# Antibody replacements at a site on a phage tail protein

A leucine on a strand of the target, a phage tail protein, lies where the antibody's heavy and light chains meet. Acidic residues follow it in sequence, while nearby strands and a helix contribute arginines and hydrophobic side chains.

Target sequence: MFNFDLNHIENALKRERIANVGMAADFNEARKRPVQSPQLYVLPLDEDYDQAQSITGQDEYTITEIFAVMIVIPCIRGNKKSDEQIKQLRGQVKQAIAGLTFKPWQPIQLHRGRIVELNHATNNLIYQCQFKVTGHITVTTKAAL

Starting antibody Fv: VH: QVQLQESGPGLVKPSETLSLTCTVSGFSVSDYSWHWVRQAPGKGLEWLGVIMYSLFDWYNTPFTSRLTISVDTSKNQFSLKLSSVTAADTAVYYCARNHISTLKHWGQGTLVTVSS VL: EIVLTQSPDFQSVTPKEKVTITCRASQSVGKSLHWYQQKPDQSPKLLIKHATELVSGIPSRFSGSGSGTDFTLTINSLEAEDAATYYCQQGDYWFSTFGQGTKLEIK

All structures and effects on binding here are computed, not measured, and may be mistaken. Numbering runs sequentially along each chain, without an antibody scheme. Antibody residues are marked heavy or light, and unmarked residues are the target's. Each mutant is made from the template, the best design so far.

1. Light Tyr93, in CDR-L3, rests against Leu45 and Asp46 and hydrogen-bonds to the latter. How does light Tyr93→His fare? It is strongly disfavored by the calculation, and the template stays. The mutant cannot be placed reliably on the target, so its contacts are unknown. The smaller, more polar ring may cover this strand poorly.

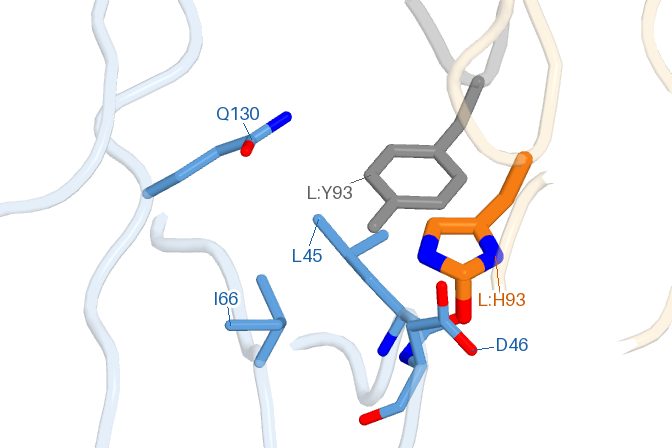
Light Tyr93→His near Leu45 and Asp46, with the old side chain gray, the new one orange and target residues blue. Throughout, dashed lines are the polar contacts of just the one model drawn; only those that persist from model to model count as bonds in the text.

2. Light Phe95, also in CDR-L3, only grazes Val116. What does light Phe95→Asn do? This mutant is superior by the score and becomes the template. The asparagine merely brushes Glu117, and CDR-H2 loses contacts with Ala24, Asn28 and Pro44, so the contacts do not explain the gain. A polar residue may suit a position that buries so little against the target.

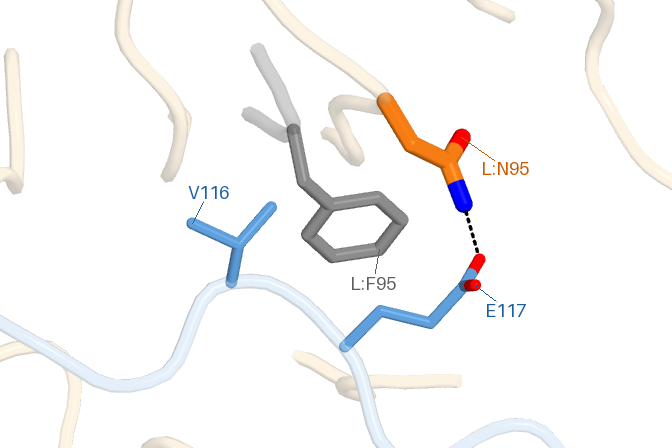
Light Phe95→Asn beside Val116 and Glu117.

3. In CDR-L1, light Val29 lies against Arg114. What follows from light Val29→Tyr? The result is far inferior by the score, and valine stays. No dependable model of the complex emerges. A plausible cause is that the bulky ring does not fit and disturbs the loop.

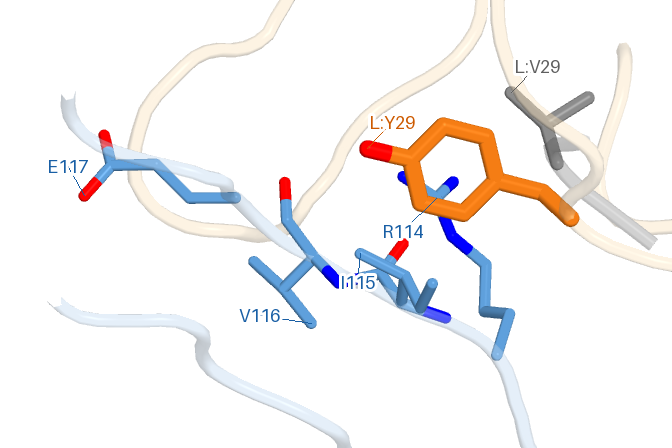
Light Val29→Tyr, laid onto the template's pose, near Arg114, Ile115, Val116 and Glu117.

4. Light Tyr93 still covers Leu45 and bonds to Asp46. How does light Tyr93→Trp compare? It is about level by the score and is not kept. Tryptophan preserves those contacts, reaches Ile66 and hydrogen-bonds to the Leu45 backbone, while heavy Tyr53 gains contacts with Pro44 and Leu45. Either large aromatic with a donor group seems to serve, and added contacts need not bring an advantage.

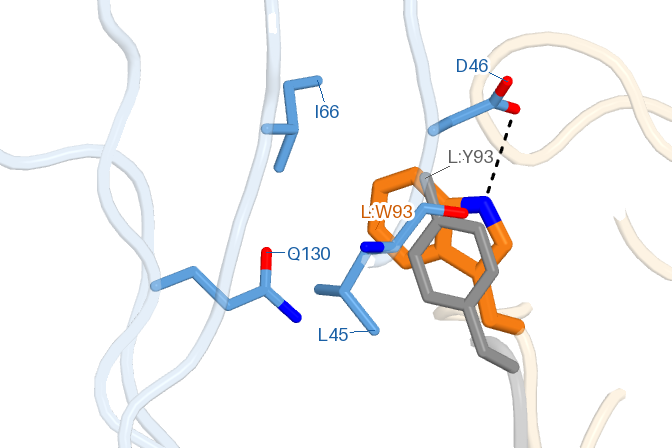
Light Tyr93→Trp with Leu45, Asp46, Ile66 and Gln130.

5. Light Trp94, in CDR-L3, sits among Leu43, Leu45, Met70 and Val116 and hydrogen-bonds to Gln128. What is the effect of light Trp94→Phe? The calculation favors it, and it is carried forward. Phenylalanine gives up Leu43 and the hydrogen bond but still touches Leu45, Met70, Val116 and Gln128. Heavy Tyr32 gains Glu47, and heavy Tyr53 gains Pro44 and Leu45, suggesting that the smaller ring lets the heavy chain settle closer.

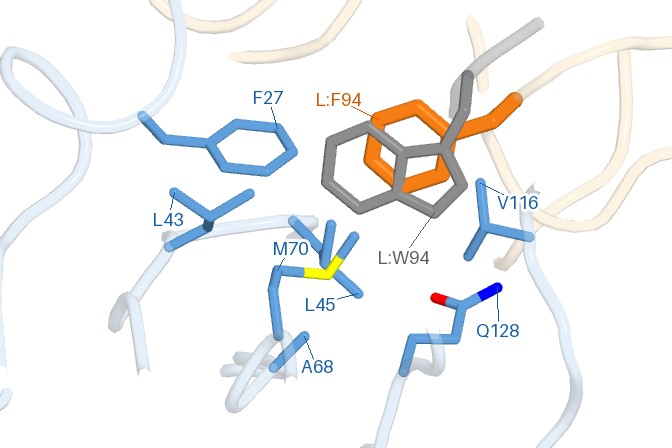
Light Trp94→Phe among Leu43, Leu45, Met70, Val116 and Gln128.

6. Heavy His99, in CDR-H3, touches Asp48 and hydrogen-bonds to it. Where does heavy His99→Lys rank? The score is essentially unchanged, so histidine stays. Lysine lies against Asp48 and forms a salt bridge with it. The cost of desolvating the charges and restraining a flexible chain may cancel the attraction.

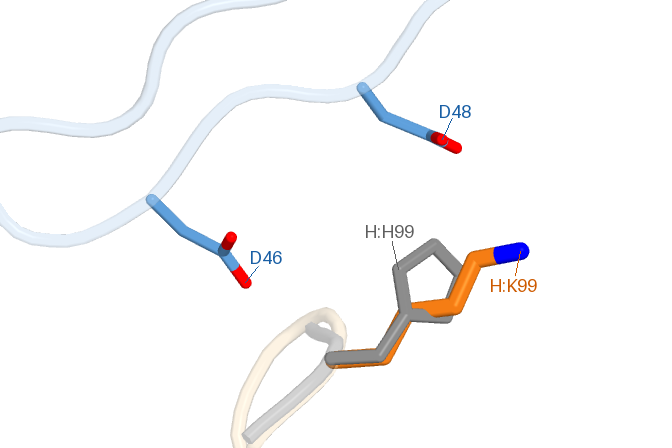
Heavy His99→Lys near Asp46 and Asp48.

7. Heavy Phe56, in CDR-H2, contacts Asn28 on the helix and Leu43 on the strand. What happens with heavy Phe56→Leu? The calculation has no clear preference, and the template stands. Leucine keeps both contacts and adds Phe27, so in this template an aliphatic side chain apparently fills the space about as well as a ring.

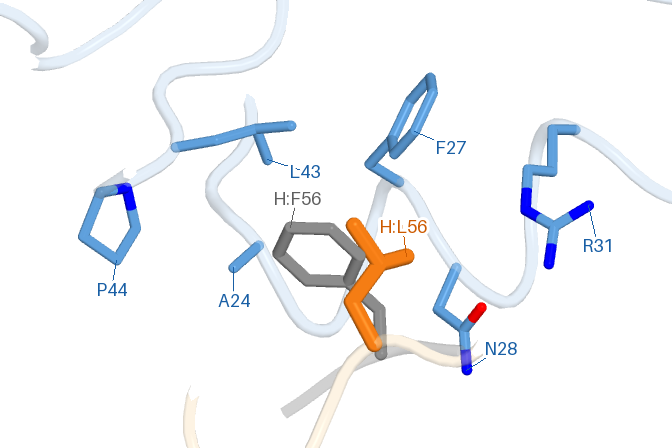
Heavy Phe56→Leu beside Phe27, Asn28 and Leu43.

8. Heavy Met52, in the same loop, leans on Leu45. How does heavy Met52→Phe turn out? It is superior by the score and joins the template. The ring also rests on Leu45, while heavy Tyr53 gains a hydrogen bond to Glu47 and heavy Phe56 trades Asn28 for Pro44. A stiffer hydrophobic side chain may seat the whole loop better along the strand.

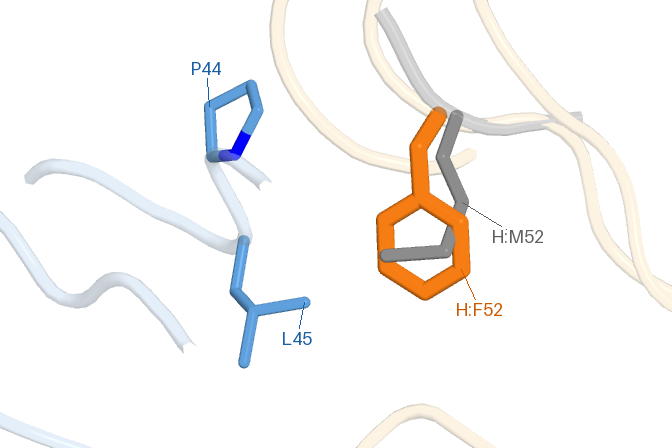
Heavy Met52→Phe with Pro44 and Leu45.

9. Heavy Phe56 now touches Ala24, Phe27, Leu43 and Pro44. What does heavy Phe56→Leu do in this template? Here it is disfavored by the calculation and dropped. Leucine meets only the helix, at Phe27, Asn28 and Arg31. Heavy Tyr53 loses its Asp46 contact and Glu47 hydrogen bond, and heavy Leu55 leaves Ala24. With heavy Phe52 present, the loop seems to need the ring to span helix and strand: a replacement's effect can depend on its neighbors.

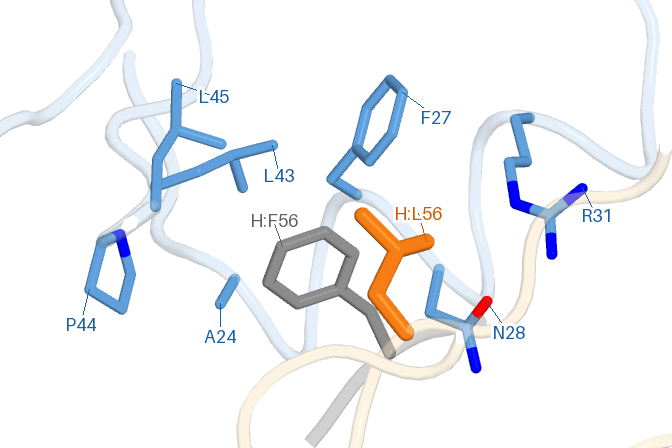
Heavy Phe56→Leu among Ala24, Phe27, Asn28, Arg31, Leu43 and Pro44.

10. Heavy Ser101, in CDR-H3, makes only glancing contact with Asp46. What comes of heavy Ser101→Asp? It roughly ties with the template and is set aside. Aspartate hydrogen-bonds to His111, but heavy Tyr53 loses its bond to Glu47 and heavy Phe56 leaves Pro44. The gain and losses may offset each other.

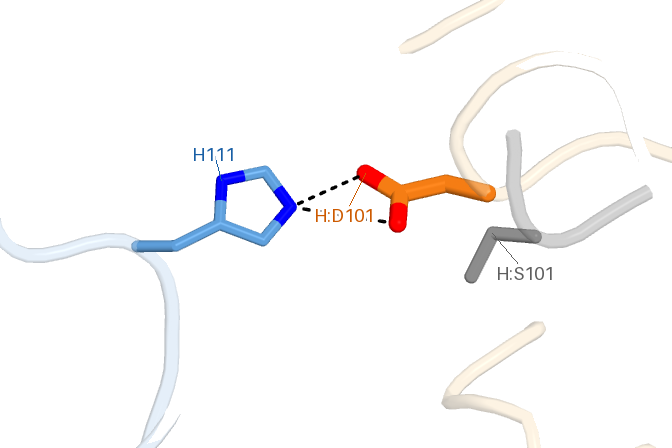
Heavy Ser101→Asp near His111.

11. Heavy His99 hydrogen-bonds to Asp48, and light Ser32, in CDR-L1, to Arg112. How do heavy His99→Gln and light Ser32→Phe fare together? The pair is favored by the calculation, and both enter the template. Glutamine bonds to Asp48 and lies against it, while phenylalanine covers His111 and Arg112. Heavy Ser101 gains a hydrogen bond to His111 and light Phe94 a backbone bond to Arg114, although light Phe94 leaves Val116 and heavy Phe56 leaves Pro44. Aromatic rings pair well with histidine and arginine, which may help, but neither replacement can be credited alone.

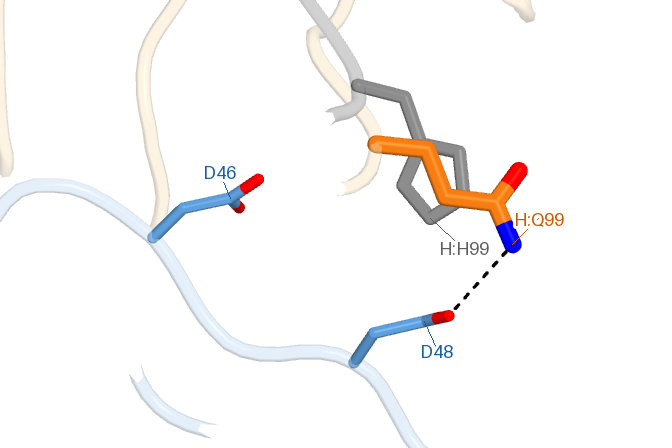
Heavy His99→Gln beside Asp46 and Asp48.

12. Light Tyr93 now touches Ile66 as well as Leu45 and Asp46, and still bonds to Asp46. What about light Tyr93→Asn? By the score it is far inferior, so tyrosine remains. Asparagine retains only Leu45, and light Phe94 loses Gln128. Heavy Ser33 gains a bond to the Leu45 backbone and heavy Phe56 a contact with Asn28, without making up the difference. As with histidine, the side chain is probably too small to cover the patch and reach Asp46.

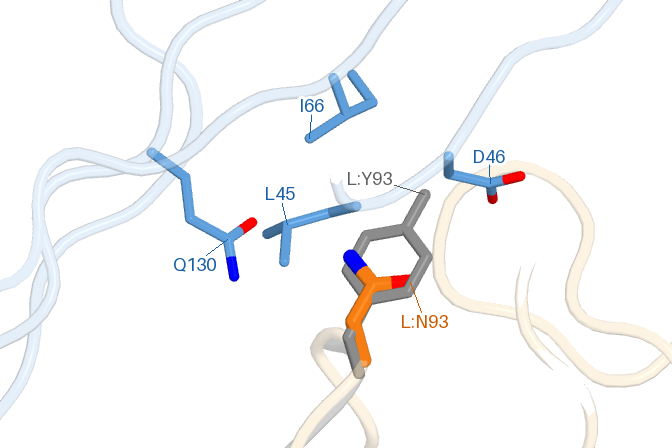
Light Tyr93→Asn with Leu45, Asp46, Ile66 and Gln130.

13. Heavy Ser101 now hydrogen-bonds to His111. Where does heavy Ser101→Glu stand? The calculation favors it, and it becomes the template. Glutamate keeps the His111 bond, and heavy Ile100 gains packing against Asp46. Light Asp92 gains contact with Arg114 and a backbone bond to Gln128 but loses its salt bridge to Arg112, and light Phe94 loses its bond to Arg114. Glutamate's length may let it reach His111 with less strain than aspartate, though the two are tested in different templates.

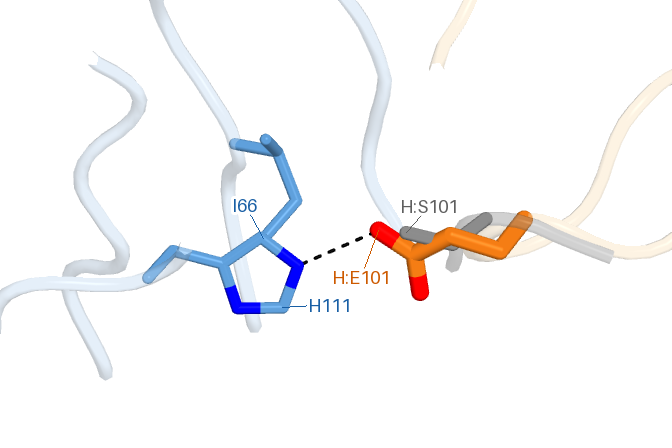
Heavy Ser101→Glu near Ile66 and His111.

14. Heavy Gln99 touches and bonds to Asp48, and light Asn95 now hydrogen-bonds to the Val116 backbone. What results from heavy Gln99→Thr with light Asn95→Met? The mutant is comparable by the score, and neither replacement is kept. Threonine touches Asp48 without bonding, and methionine just skims Arg114. Heavy Tyr32 loses its bond to Tyr49, and light Tyr93 leaves Ile66. These hydrogen bonds may be worth little, or the replacements may have opposing effects.

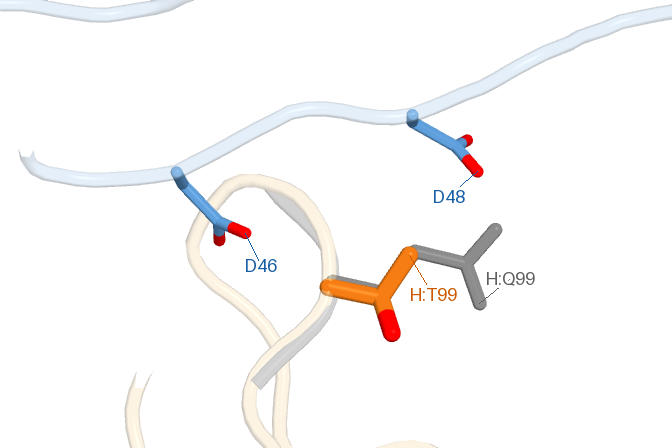
Heavy Gln99→Thr beside Asp46 and Asp48.

15. Light Val29 now sits at the fringe of Arg112 and Arg114. How does light Val29→Asp compare? The calculation rates it about equal, leaving the template unchanged. Aspartate forms salt bridges with both arginines, but competition from water probably limits their value. Unlike tyrosine, it is close to valine in size, which may explain why it is tolerated.

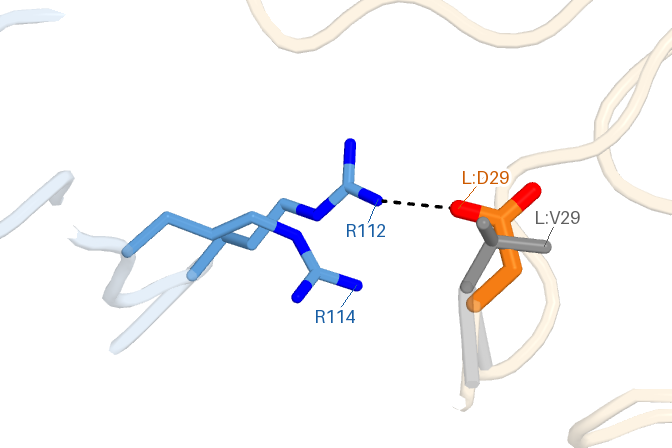
Light Val29→Asp with Arg112 and Arg114.

The best design overall is mutant 13, far superior to the start by the score and with a confidently predicted interface. It carries heavy Met52→Phe, heavy His99→Gln, heavy Ser101→Glu, light Ser32→Phe, light Trp94→Phe and light Phe95→Asn.

Final antibody Fv: VH: QVQLQESGPGLVKPSETLSLTCTVSGFSVSDYSWHWVRQAPGKGLEWLGVIFYSLFDWYNTPFTSRLTISVDTSKNQFSLKLSSVTAADTAVYYCARNQIETLKHWGQGTLVTVSS VL: EIVLTQSPDFQSVTPKEKVTITCRASQSVGKFLHWYQQKPDQSPKLLIKHATELVSGIPSRFSGSGSGTDFTLTINSLEAEDAATYYCQQGDYFNSTFGQGTKLEIK

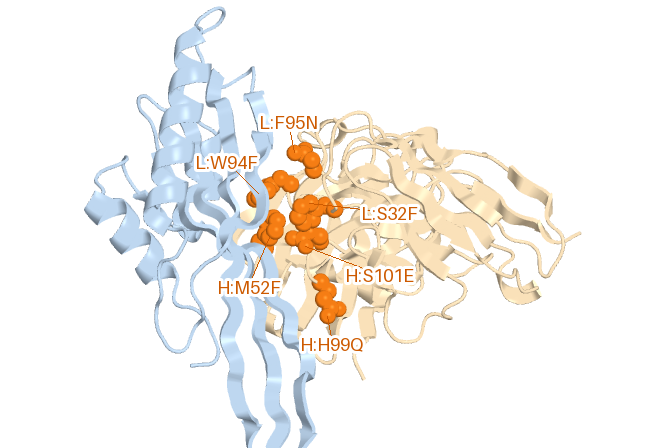
The whole final complex, with the target pale blue, the antibody pale orange and side chains that differ from the start as orange spheres.

Against this target, the predictions favor aromatic rings around Leu45: heavy Phe52, heavy Tyr53, light Tyr93 and light Phe94. Light position 93 needs a large ring that can bond to Asp46, whereas light 94 prefers phenylalanine to tryptophan. Once heavy Phe52 is present, phenylalanine is also preferred at heavy 56, between helix and strand.

Around that core, the predictions favor glutamate at heavy 101 facing His111, asparagine over phenylalanine at light 95, and the combination of heavy Gln99 at Asp48 with light Phe32 over His111 and Arg112. Heavy Asp57 and heavy Trp58 engage Arg31 in the model, but their importance is untested. The calculations argue against shrinking light 93 or putting a bulky ring at light 29, and new salt bridges from heavy 99 or light 29 bring no clear gain in predicted binding.